# Substitutions in a minibinder against a Streptomyces peptidase M41 domain-containing protein

Target sequence: MYELDHHTPYRHARYQFTPLPLIQRGLAYHEAGHVVLGQLVGFTCERVRIHTITRDGVTGWTGTTTWARSFGTYLDIAVVCGASGQAADLHQLAESGRLTPETAHLAEADHDKQMALNILTAEIVPVTETGPAPEGGLAWDHVLATAQQRVDREWDRITAVAEALLAAPDFTLTGTQAAQIAGITA

Starting binder (63 residues): MLDFAEKIRKIKEKIKESPEPGRTEVTKRYESGSENTVTYVKDSKDGKVTEYLTFTIFGFVLN

The binder's third strand paired edge to edge with the target strand spanning W61 to R69. Its first helix lay against target N118 to E123, and its other strands covered target H111 and M115. Every structure here was modelled, and every statement about binding came from a prediction rather than a measurement.

Each design was compared with the parent, the best design up to that point. Substituted residues belong to the binder, and the partners they contact belong to the target.

## 1. S32N/T50I/F55I/G59N

Binder F55 rested against target W67, C81 and M115, while G59 paired with the W61 backbone. S32 and T50 only grazed the target.

When S32N/T50I/F55I/G59N went into the binder, predicted affinity rose, and this design became the parent. I55 kept the phenylalanine's partners, and N59 added a hydrogen bond to target Y15. That amide contact may have helped, although no substitution was tested alone.

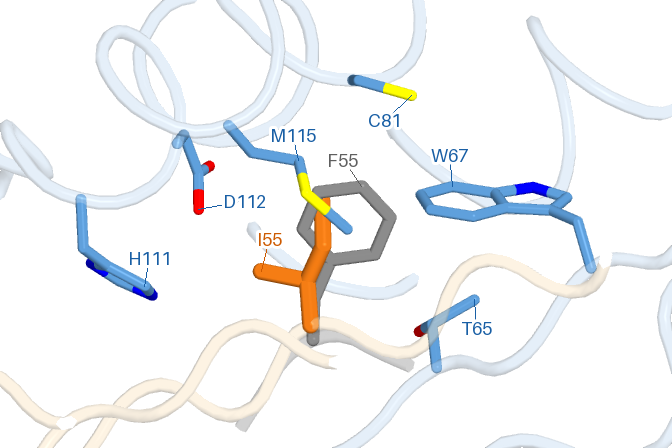
F55I beside target W67, C81 and M115, with the old side chain gray, the new one orange and target residues blue. Each close-up shows one of several predicted models, with close polar atoms joined by dashes; the description keeps to bonds found in a majority of the models.

## 2. G33D/N36Y/I57N/N59L

In strand 2, G33 and N36 hydrogen-bonded to target R55 and H111, respectively. In strand 3, I57 touched target H30 and H111, and N59 met Y15.

On introducing G33D/N36Y/I57N/N59L, we saw far looser predicted binding and kept the parent. No reliable pose emerged. Making the packed isoleucine polar, or crowding position 36 with a ring, could have been responsible.

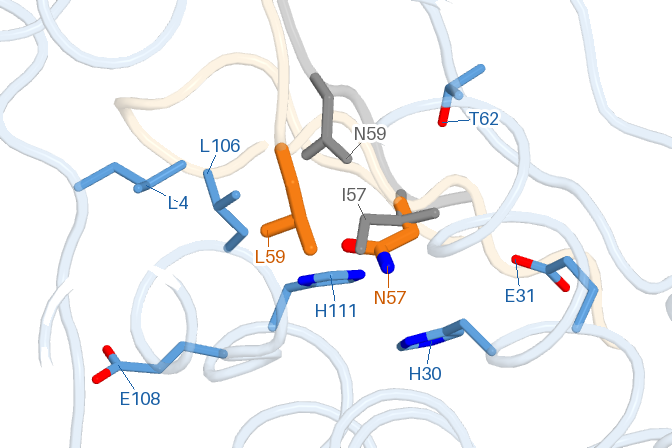
I57N and N59L near target H30, T62 and H111.

## 3. S34Y/T56H/V61H/L62I

Binder S34 touched target H111, and T56 bonded to T64. At the end of strand 3, V61 lay against target Y2, I23 and W61, and L62 paired with E3.

As far as predicted binding went, S34Y/T56H/V61H/L62I was detrimental and was dropped. Y34 and H56 kept their partners, but H61 moved to target V58, and I62 to T59 and W61. Losing the packing around the target's N-terminus and I23 probably outweighed these gains.

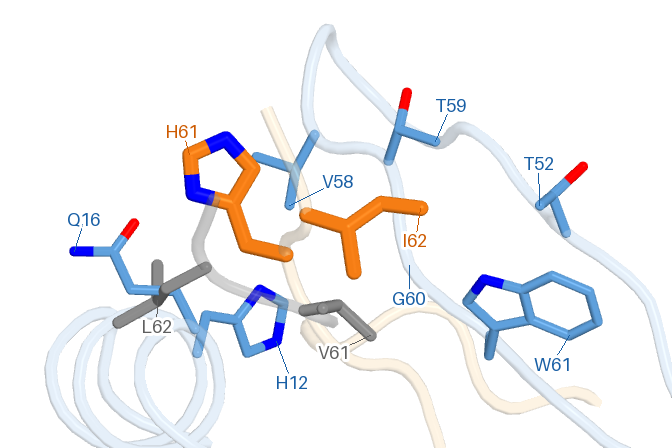
V61H and L62I near target V58, T59 and W61.

## 4. Y30W/T54Q/F58E

Y30, in strand 1, contacted target H111 and Q114. In strand 3, T54 bonded to target T66, and F58 covered target I53, G60 and T62.

With Y30W/T54Q/F58E in the binder, modelled affinity rose, giving a new parent. The larger W30 also reached target M115, Q54 bonded to the A68 backbone, and E58 formed a salt bridge with R55. The strand pairing slid by two residues, putting binder I57 against target W67 and C81, and binder E51 lost its bonds to target R69. Charge pairing and broader aromatic packing plausibly favored this arrangement together.

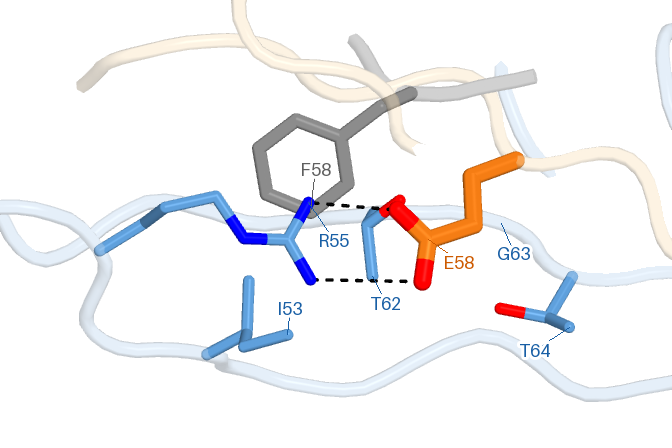
F58E near target I53, R55 and T64, with the old binder laid onto the new pose.

## 5. K12R/E35L/L53R

Binder K12 and E35 formed salt bridges with target E123 and R55, respectively, and L53 paired with the S70 backbone.

Introducing K12R/E35L/L53R gave much looser predicted binding, so the parent stayed. The pose was uncertain. Leucine could not have kept the bridge to R55, which offered one explanation, but the arginines' effects were not separable from it.

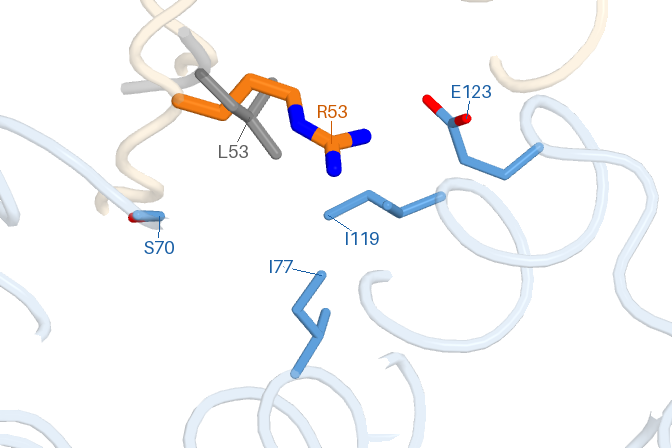
L53R laid onto the parent's pose, near target S70, I119 and E123.

## 6. L53R/I57L/L62N/N63I

Binder L53 paired with target S70, and I57 sat against W67 and C81. At the C-terminus, L62 touched target V58, and N63 touched I23.

For predicted binding, L53R/I57L/L62N/N63I was beneficial and was carried forward. L57 nestled among target H34, C81 and M115, perhaps because leucine's branching suited that pocket. R53 added a backbone bond to target S70, N62 reached H12, and I63 lay on G60 and W61. L53R was thus tolerated here, casting suspicion on its companions in design 5.

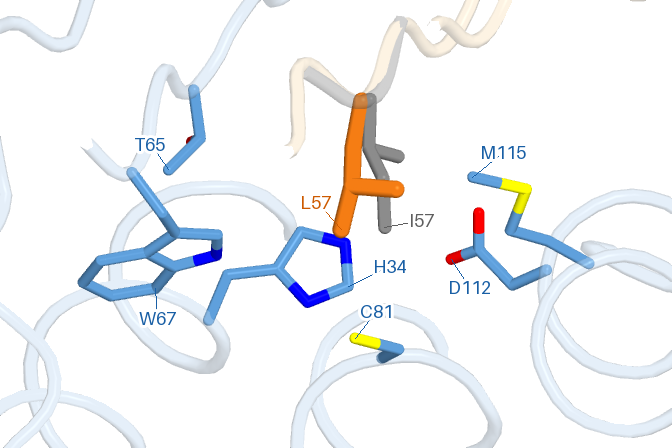
I57L among target H34, W67, C81 and M115.

## 7. E31D/N36S/T56K

Binder N36 leaned on target M115. Loop residue E31 had no lasting contact, and T56 only brushed target T64 to T66.

Once E31D/N36S/T56K was in the binder, computed affinity fell sharply, and the parent was retained. No dependable pose explained the drop. Serine may have left M115 less covered, or lysine may have disturbed the paired strands.

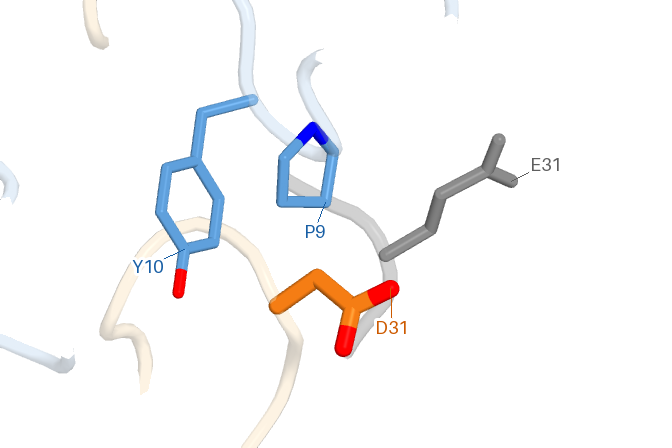
E31D laid onto the parent's pose, near target P9 and Y10.

## 8. F4Q/K12N/Q54D/L57H

In the helix, F4 touched target M115 and N118, and K12 bridged to E123. Binder Q54 lay on target A68, and L57 occupied the C81 pocket.

With F4Q/K12N/Q54D/L57H, we saw far looser modelled binding and discarded the design. The binder could not be placed reliably. Turning two hydrophobic contacts polar while removing a salt bridge was probably too costly.

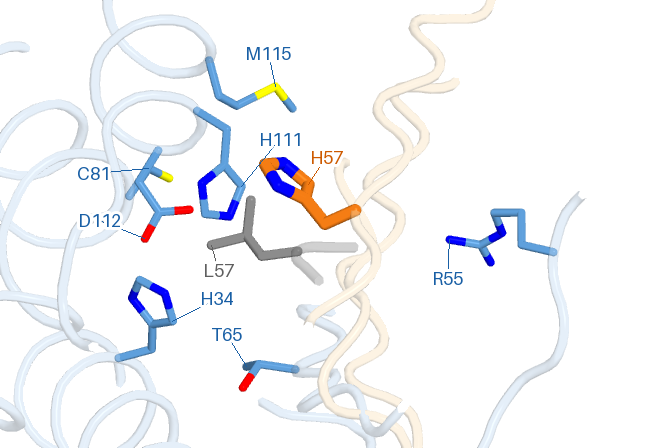
L57H laid onto the parent's pose, among target H34, C81 and M115.

## 9. W30F/E31D/R53K/I63L

Binder W30 covered target H111, Q114 and M115, R53 bonded to S70, and I63 touched G60 and W61. E31 had no regular partner.

In terms of expected binding, W30F/E31D/R53K/I63L was detrimental and was not kept. F30 retained the same partners, D31 bonded to target H7, and L63 paired with T59. K53, however, lost the bonds to target S70, and neighboring packing receded, suggesting that this end of the strand had loosened.

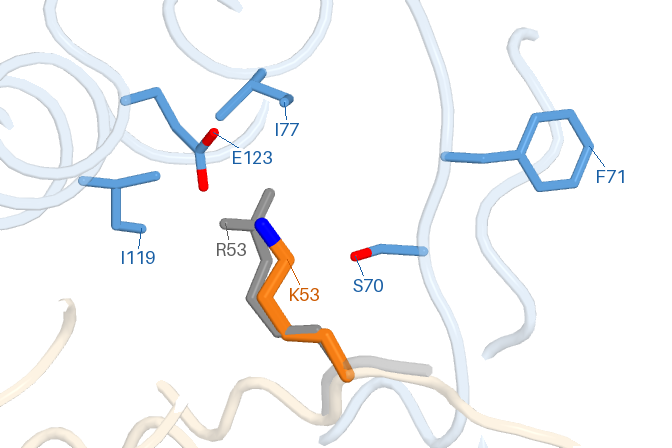
R53K near target S70, I119 and E123.

## 10. A5N/K12R/N32H

Binder A5 sat against target N118 and T121, K12 bridged to E123, and loop residue N32 bonded to H111.

When A5N/K12R/N32H was put in, predicted affinity fell steeply, leaving the parent in place. No trustworthy pose was found. All three side chains grew, so crowding was plausible. K12R had now accompanied two large losses, though never alone.

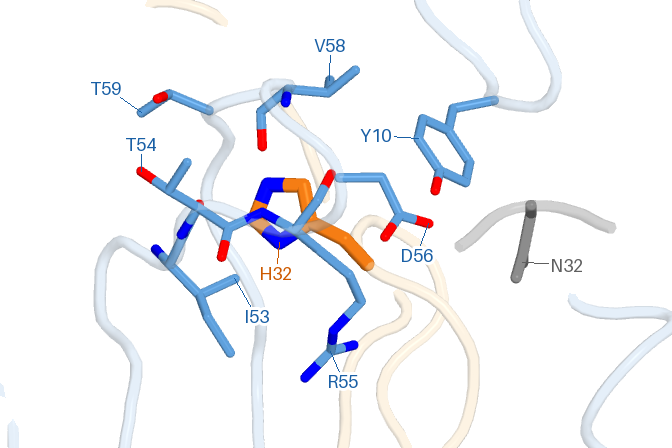
N32H laid onto the parent's pose, near target Y10, R55 and D56.

## 11. R9E/R29Y/Q54M/E58S

Binder R29 bridged to target D56, and E58 to R55. Q54 touched target A68, while R9 skimmed A122.

Introducing R9E/R29Y/Q54M/E58S produced much looser computed binding, and the design was set aside. Its pose was unresolved, but removing two salt bridges to adjacent target residues was a likely cause.

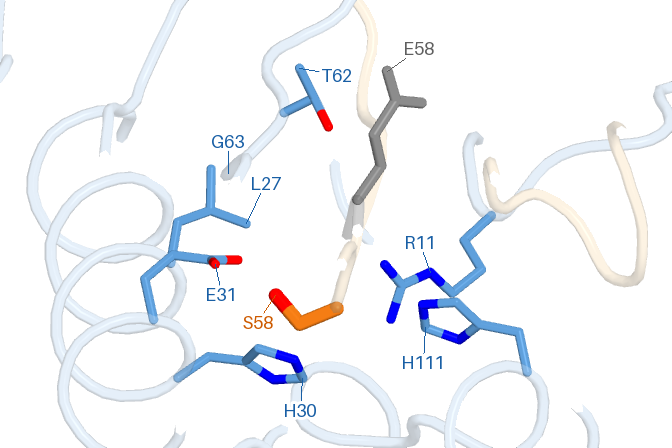
E58S laid onto the parent's pose, near target H30, T62 and H111.

## 12. K16E/V49P/Q54E/N62A

Binder K16 and V49 made no persistent contact. Q54 touched target A68, and N62 met H12 and V58.

As far as predicted binding went, K16E/V49P/Q54E/N62A was neutral, so the parent stood. E54 still lay on target A68, and A62 gained backbone bonds to R11 and A13, while binder F60 and V61 lost some packing. These changes may have cancelled out.

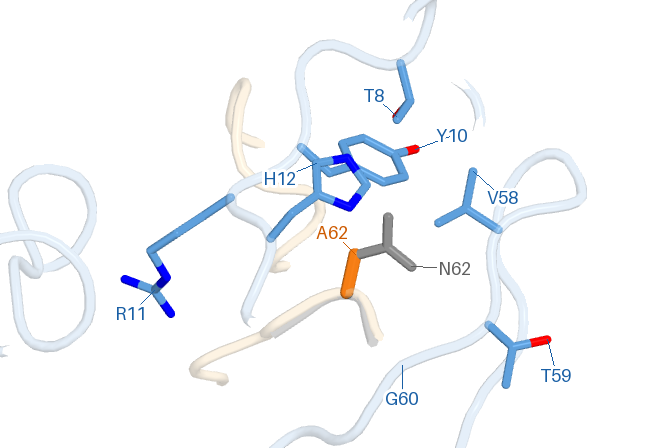
N62A near target R11, H12 and V58.

## 13. K14E/N32S/N59S/N62P

Binder N32 bonded to target H111, N59 fitted against L27 and H30, and N62 touched H12 and V58. K14 had no steady partner.

With K14E/N32S/N59S/N62P in place, expected affinity fell, and the parent was kept. S32 lost its contact, and P62 touched target H12 and Y15. S59 bonded to target H30 and H111 but gave up the asparagine's packing. The serines were possibly too short to fill these sites.

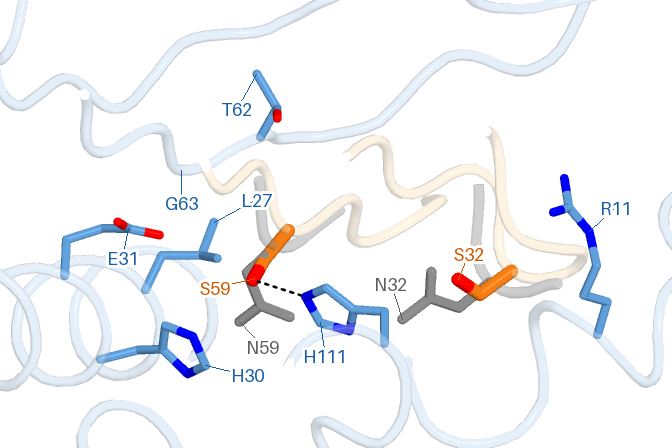
N59S and N32S with target L27, H30 and H111.

## 14. F4L/A5S/V61Y/N62G

Binder F4 touched target M115 and N118, and A5 touched N118 and T121. V61 lay on target Y15 and I23, and N62 on H12 and V58.

After introducing F4L/A5S/V61Y/N62G, we saw steady predicted binding and stayed with the parent. Y61 gained hydrogen bonds to target D89 and L106, and S5 kept alanine's contacts. L4 lost target M115 and G62 made little contact, perhaps offsetting the gains.

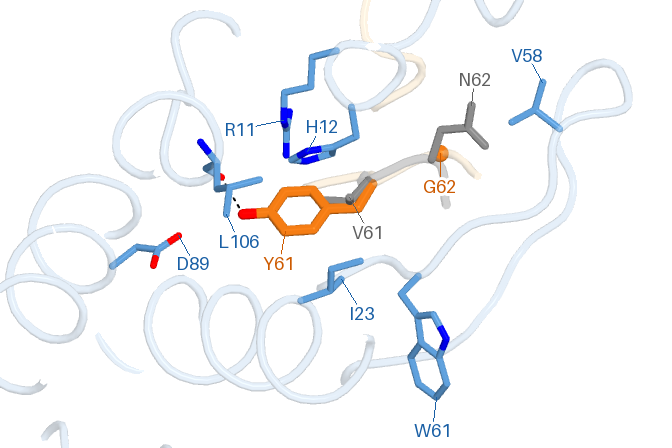
V61Y and N62G near target H12, I23, D89 and L106.

## 15. F4L/R53I/N59T/F60R

Binder F4 touched target M115 and N118, R53 paired with S70, and N59 bonded to H30. F60 covered target I53, V58, G60 and T62.

For modelled binding, F4L/R53I/N59T/F60R was strongly detrimental and was rejected. The pose shifted, pairing binder I53 with target W67 and leaving T59 on target G60. R60 bridged to target D89, but binder R29 and E58 lost their salt bridges. The new register probably cost more than the arginine recovered.

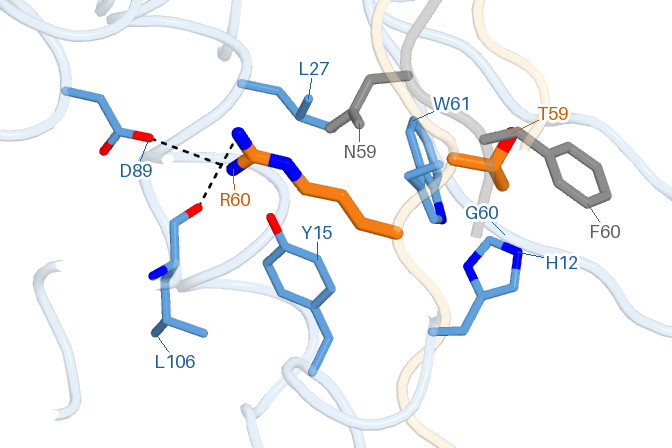
F60R and N59T near target Y15, W61 and D89, with the old binder laid onto the new pose.

## The resulting binder

Design 6 was the best overall, with far better predicted binding than the start. It carried the substitutions of designs 1, 4 and 6.

Final sequence: MLDFAEKIRKIKEKIKESPEPGRTEVTKRWENGSENTVTYVKDSKDGKVIEYRQITLENFVNI

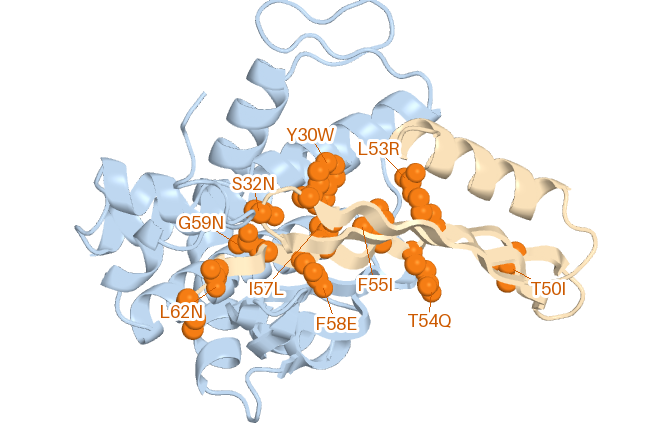
The final complex, with the target pale blue, the binder pale orange and side chains that differ from the start as orange spheres.

## What the target wanted

Because substitutions came in groups, these preferences were inferred. The predictions favored a strand pairing through binder positions 53, 55, 57, 59 and 61, with aliphatic side chains at 55 and 57 facing target W67 and the C81 pocket, and asparagine at 59 against target H30. They also favored aromatics at binder 30 and 60, acids at 35 and 58 for target R55, arginine at 29 for target D56, and lysine at 12 for target E123.

Binder position 62 tolerated small residues, and 61 accepted tyrosine. The predictions disfavored combinations that made 57 polar, replaced K12 or N36, shortened N59, or removed the salt bridges to target R55 and D56.